The target was the XisI protein from Bacteroidota: MEKIKQYQQIIASTLKEYATSNVPGMEDEVLLDFENNHFQLVTVGWNDGKYLFLPLFHLDIKPDGKIWLMVNNTDVRIAEVLVTKGVPRMDIVLGFQPQAIREYSDYAAA

The starting binder was a nanobody (VHH), numbered sequentially along its chain: QVQLVESGGGLVQAGGSLRLSCAASGSDFDDIAMGWYRQAPGKQRELVAAITSGGSTNYADSVKGRFTISRDNAKNTVYLQMNSLKPGDTAVYYCNLIAFEDGRRYSYWGQGTQVTVSS

Structures and outcomes were computed rather than measured, with each binding difference reflecting how the variant's predicted interface was rated.

## Trial 1: R105L

The R105L variant was predicted to be a far weaker binder than its parent, the starting design. In the parent's CDR3, R105 formed a salt bridge with target D28, lay against target L56 and shared a main-chain hydrogen bond with target N73. The variant could not be placed reliably on the target. Leucine retains the backbone but cannot pair with a carboxylate, so loss of the salt bridge was a likely cause. The change was dropped.

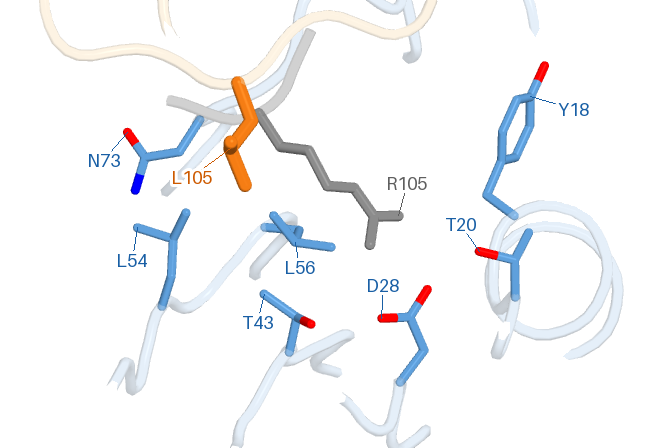
R105L overlaid on the parent's pose, with the old side chain in gray, the new one in orange and target residues, including D28, L56 and N73, in blue. The close-ups each come from a single predicted structure, whose polar contacts are dashed; the text follows the consensus of the predictions, so the two can differ.

## Trial 2: I98V

I98V seemed not to matter for predicted binding. Both isoleucine and valine at this CDR3 position rested on target V23, suggesting that the smaller branched side chain was enough for this nonpolar contact. Binder D31 also gained a backbone hydrogen bond to target N47, with no net benefit. The parent was kept.

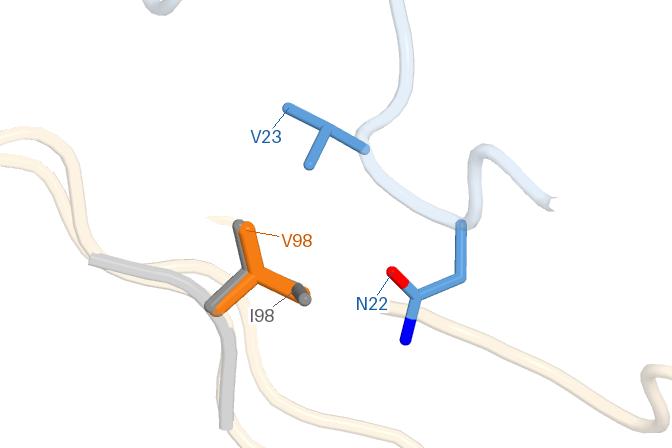
I98V beside target N22 and V23.

## Trial 3: T57A+Y106D

Once T57A+Y106D was in the sequence, predicted affinity was far lower. In the parent, T57 of CDR2 only grazed target P24, whereas Y106 of CDR3 lay against target D75. No dependable complex was obtained for the variant. Replacing the ring with a carboxylate beside an acidic residue could have turned packing into repulsion, although the effects of the two changes were not separated. Neither was retained.

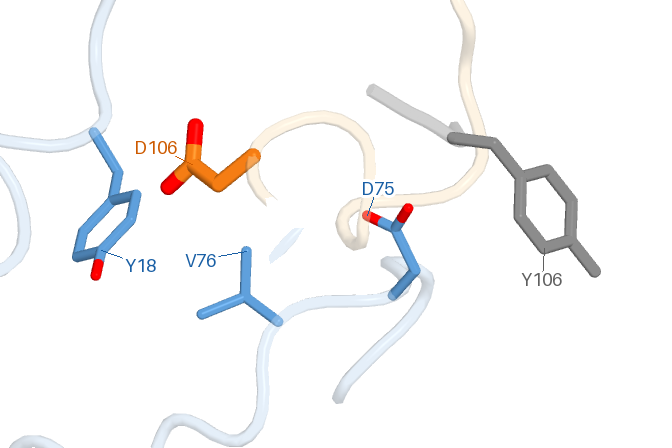
Y106D overlaid on the parent's pose, near target Y18, D75 and V76.

## Trial 4: G54A

G54A produced essentially unaltered binding in the prediction. The backbone of this CDR2 glycine was hydrogen-bonded to target D48, and alanine kept the bond while adding some packing against the same residue. There appeared to be room for a methyl group but little to gain from it, and glycine stayed.

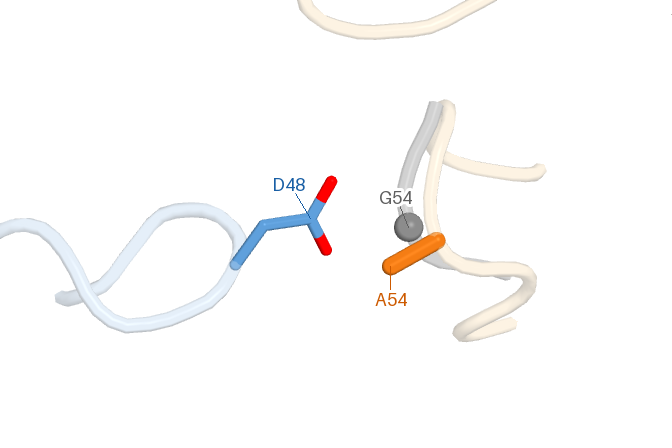
G54A beside target D48.

## Trial 5: G103R

Set against the parent, the G103R variant was modelled as an equivalent binder. G103 in CDR3 had only marginal contact with target L54 and N73. Arginine made a hydrogen bond to the backbone of target F53, and binder F100 gained contact with target V23. The cost of ordering a long, flexible side chain may have offset these additions. The change was not carried forward.

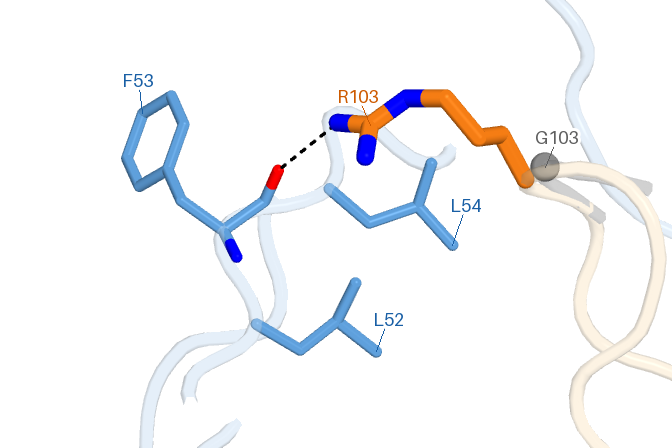
G103R with target L52, F53 and L54.

## Trial 6: T57V

T57V appeared to make no difference to computed binding. Valine, like threonine, only brushed target P24 from CDR2, so the hydroxyl at this peripheral position seemed dispensable. That tolerance was consistent with Y106D having caused the loss in trial 3, though it did not establish that alanine was harmless at binder position 57. The parent was kept.

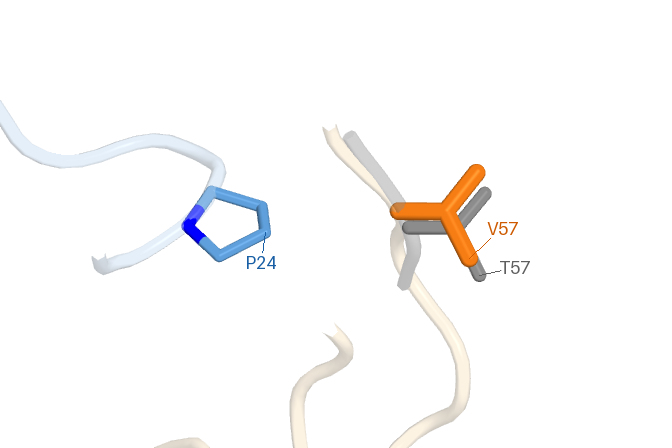
T57V near target P24.

## Trial 7: I98L+F100R

With I98L+F100R in place, affinity was expected to be much lower. These CDR3 residues had covered nonpolar target side chains, I98 lying on V23 and F100 on L52 and L54, and the variant had no reliable binding pose. Arginine may have been poorly suited to the leucine patch, and the different branching of leucine at binder position 98 may also have disturbed the fit. Neither change was tested alone, and both were dropped.

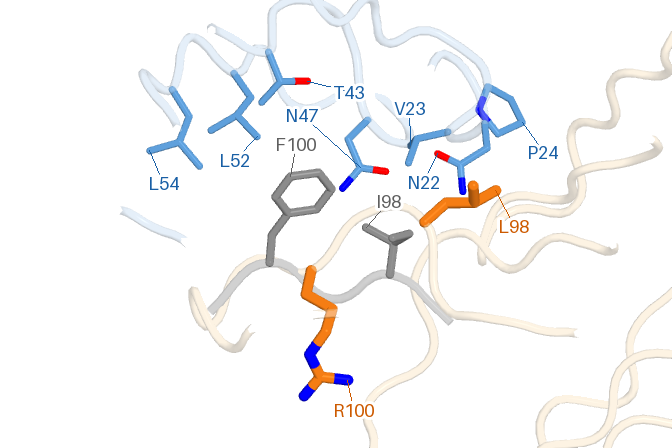
I98L+F100R overlaid on the parent's pose, with target residues including V23, L52 and L54.

## Trial 8: S53R

S53R produced tighter predicted binding. Serine and arginine at this CDR2 position both made only glancing contact with target D48, so the contacts did not explain the gain. A positive charge near that aspartate might have supplied longer-range attraction, but no salt bridge was seen. The S53R variant became the parent.

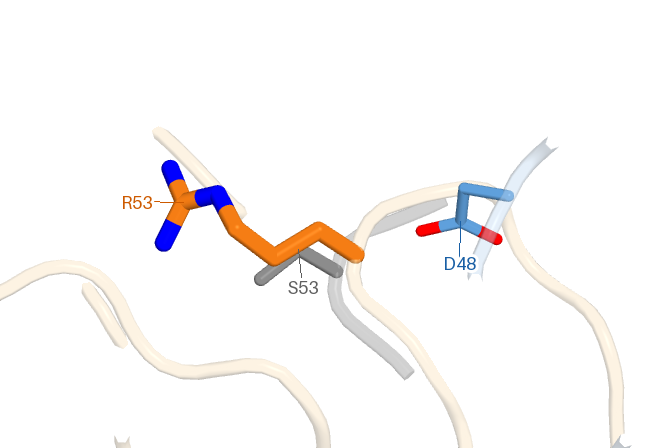
S53R near target D48.

## Trial 9: R104T

The R104T variant was predicted to bind about as well as the new parent. R104 in CDR3 had rested on target N73 and hydrogen-bonded to the backbone of target T74. Threonine lost the bond but packed against both residues, suggesting that neither the length nor the charge of arginine was needed here. The change was not adopted.

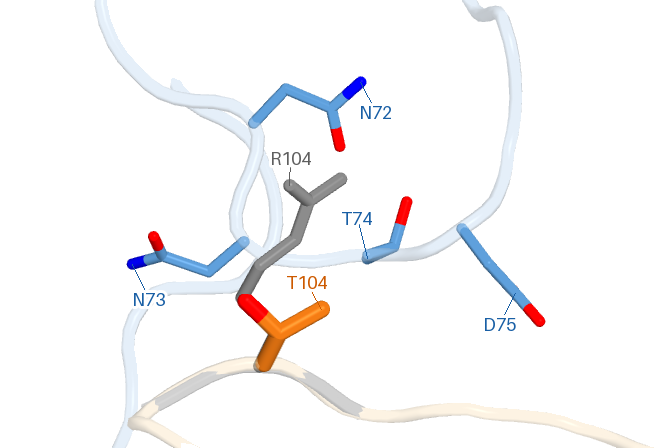
R104T with target N72, N73, T74 and D75.

## Trial 10: G54R

G54R seemed to have little bearing on modelled binding. Arginine preserved the hydrogen bond from the CDR2 backbone to target D48, packed against that residue and added a hydrogen bond to its main chain. As with alanine, extra contact at this position brought no evident advantage, and glycine was retained.

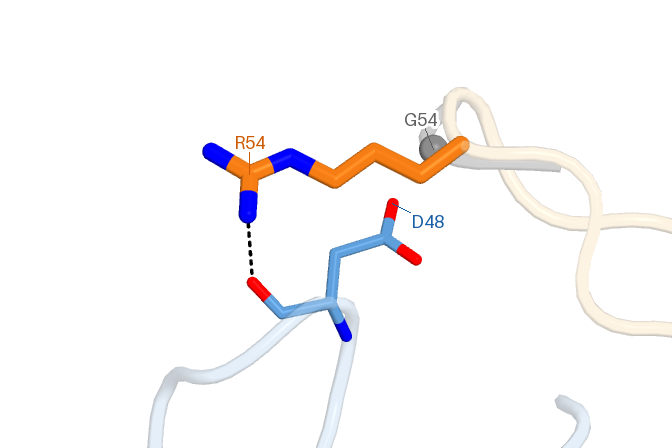
G54R beside target D48.

## Trial 11: G55A

After G55A was introduced, computed affinity was essentially unchanged. G55 in CDR2 lay just within reach of target D48, and alanine had no consistent contact with the target. The position appeared to contribute little to the interface, and the parent was kept.

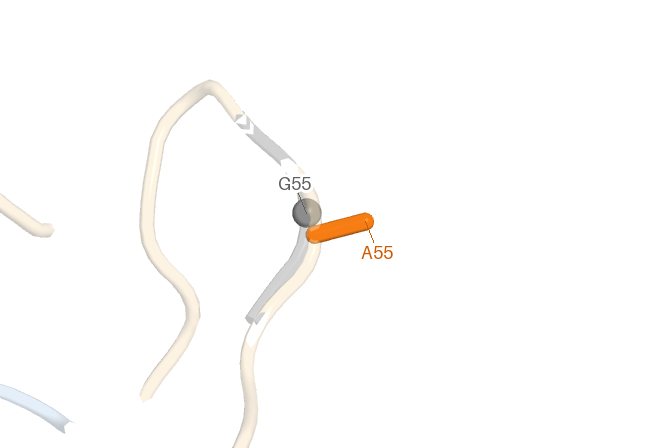
G55A, with no target residue close enough to be drawn.

## Trial 12: A33Y

What A33Y produced was weaker predicted binding. Tyrosine at this CDR1 position still touched target V23, as alanine had, but neighbouring contacts suffered. Binder Y37 no longer packed against target N22, binder N96 lost its hydrogen bond to the same residue, and binder A50 lost its packing against target P24. The bulky ring probably kept this target loop from seating fully against the nanobody. The change was rejected.

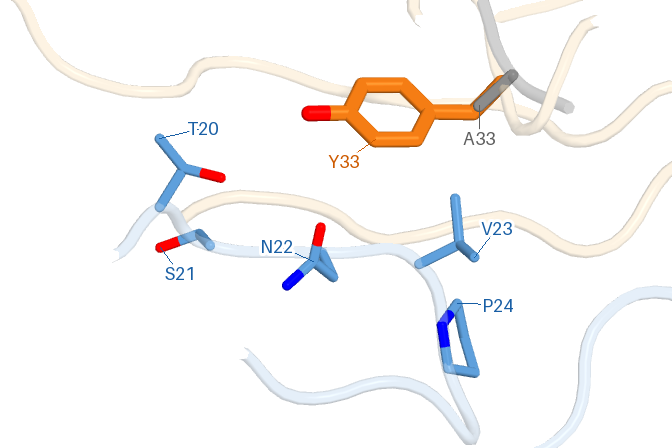
A33Y beside the target loop from T20 to P24.

## Trial 13: F100L

Compared with the parent, the F100L variant was a stronger binder in the prediction. F100 in CDR3 had contacted target L52 and L54. Leucine kept only the L52 contact, while binder I98 gained packing against target N22. A smaller side chain that was still nonpolar may have let CDR3 settle more closely against the neighbouring target loop. F100L was carried forward with S53R.

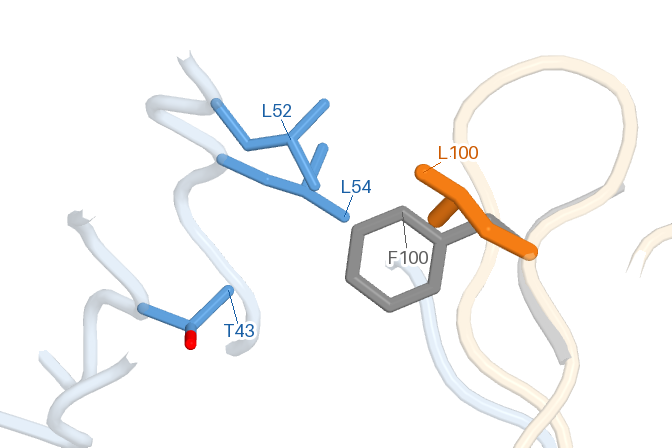
F100L with target T43, L52 and L54.

## Trial 14: R104A

R104A appeared neutral for predicted binding. Alanine kept the contact between this CDR3 position and target N73 but gave up the packing and hydrogen bond that arginine had made with target T74. Together with R104T, this suggested that the side chain mattered little, in contrast to that of the adjacent binder R105. The parent was kept.

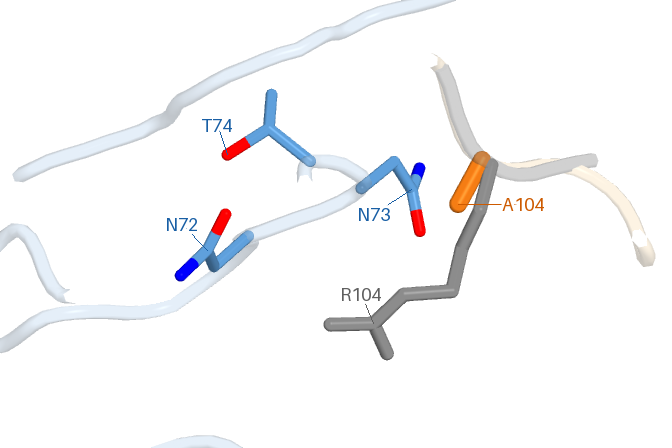
R104A with target N72, N73 and T74.

## Trial 15: G103R+S107G

Once G103R+S107G was present, modelled affinity was far lower. In the parent's CDR3, G103 skimmed target L54 and N73, and the backbone of S107 hydrogen-bonded to target D75. The variant's position on the target was uncertain. Glycine can make the same bond, but its flexibility may have loosened this stretch of the loop. The neutral result for G103R in trial 5 pointed toward S107G, although that test used an earlier parent and a combined effect remained possible. Both changes were dropped.

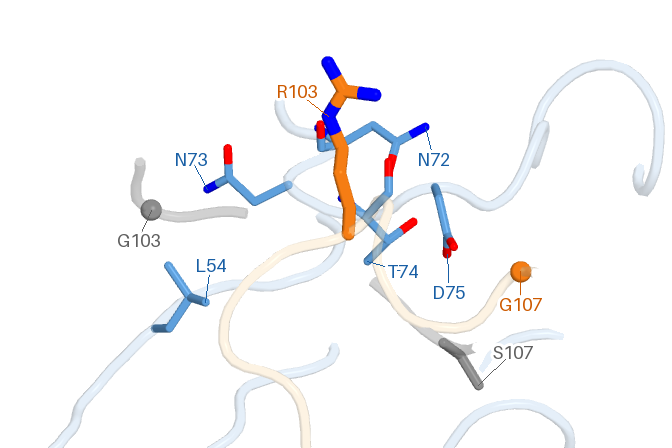
G103R+S107G overlaid on the parent's pose, with target residues including L54, N73 and D75.

## Trial 16: S56I

S56I left computed binding much as it was. S56 in CDR2 made only faint contact with target P24 and D48, whereas isoleucine packed against the proline ring. This nonpolar contact was perhaps too peripheral to add much, and the change was not retained.

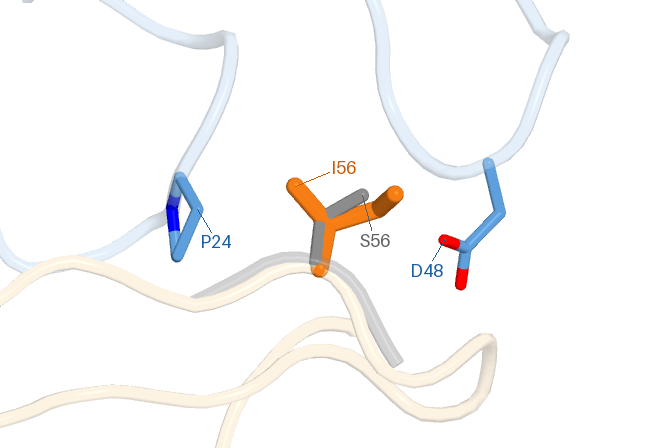
S56I with target P24 and D48.

## Trial 17: I32L+N96L

The I32L+N96L variant was predicted to be a stronger binder than the parent. In CDR1, L32 reproduced the contacts of isoleucine, packing against target V23 and N47 and bonding to the latter through its own backbone. In CDR3, L96 replaced a hydrogen bond to target N22 with packing against it. Binder framework residue L47 shifted its contact from target N22 to S21, and binder R53 lost a backbone hydrogen bond to target D48 that was present in the parent. A better steric fit around the target loop may have outweighed the lost bonds, but the gain could not be assigned to either change. Both were carried forward.

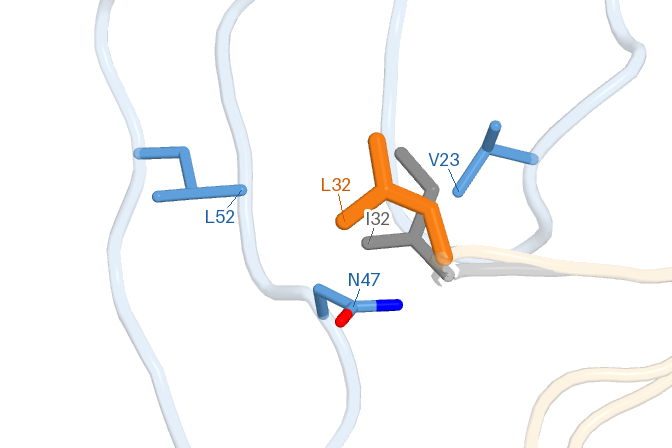
I32L with target V23, N47 and L52.

## Trial 18: G54T

G54T seemed not to affect predicted binding. Threonine kept the CDR2 backbone hydrogen bond to target D48 and added side-chain hydrogen bonding and packing, while binder R53 regained its backbone bond to the same aspartate. Alanine, arginine and threonine had thus all added contact here without benefit, suggesting that the backbone supplied what this position had to offer. The parent was kept.

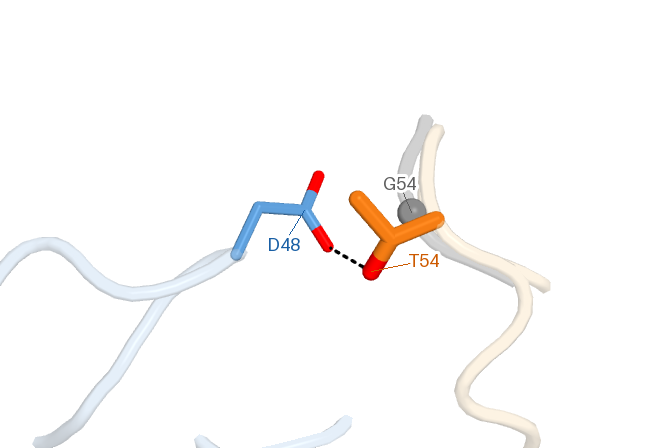
G54T beside target D48.

## The resulting design

The best design was the variant from trial 17, which carried I32L+S53R+N96L+F100L. It had a confidently modelled interface and was predicted to bind far better than the starting nanobody.

Its sequence was: QVQLVESGGGLVQAGGSLRLSCAASGSDFDDLAMGWYRQAPGKQRELVAAITRGGSTNYADSVKGRFTISRDNAKNTVYLQMNSLKPGDTAVYYCLLIALEDGRRYSYWGQGTQVTVSS

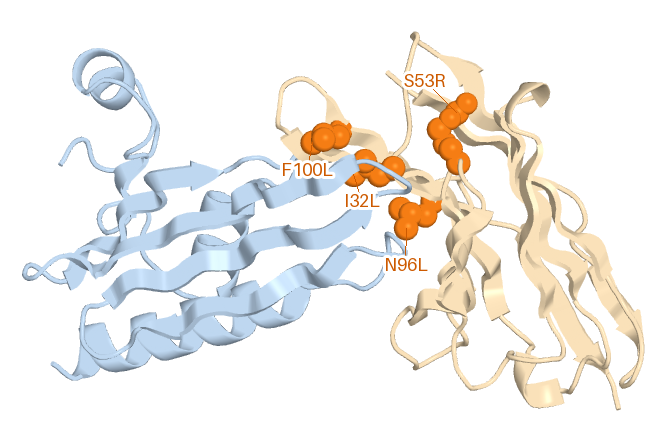
The whole final complex, with the target in pale blue, the binder in pale orange and the side chains that differ from the start as orange spheres.

## What the predictions favored

The predictions favored a CDR3 anchored by R105, which paired with target D28, lay on target L56 and made main-chain hydrogen bonds with target N73 and D75. Next to it, binder Y106 and the backbone of S107 also engaged target D75. Leucine at binder position 105 caused a large predicted loss, as did paired changes that included Y106D or S107G. These results argued for keeping the arginine and avoiding negative charge or added flexibility in the residues that follow it.

Around the target loop from S21 to P24, the predictions favored a close fit without excess bulk. Binder position 33 did better with alanine than with tyrosine, leucines at 32 and 96 helped as a pair, and either isoleucine or valine served at 98. Binder Y37, L47, A50, T52 and N58 completed this surface but were not varied. Facing target L52, binder position 100 did better with leucine than with phenylalanine, and the large predicted loss with I98L+F100R cautioned against a charge there, without isolating it.

Near target D48, arginine was preferred to serine at binder position 53, for reasons the contacts left unclear, while position 54 kept its backbone hydrogen bond with every residue tried. Single changes at binder positions 54 to 57, 103 and 104 made little predicted difference, even when they added contacts. Overall, the predictions favored an intact R105–S107 segment, a small residue at 33, arginine at 53 and medium-sized aliphatic side chains at 32, 96, 98 and 100.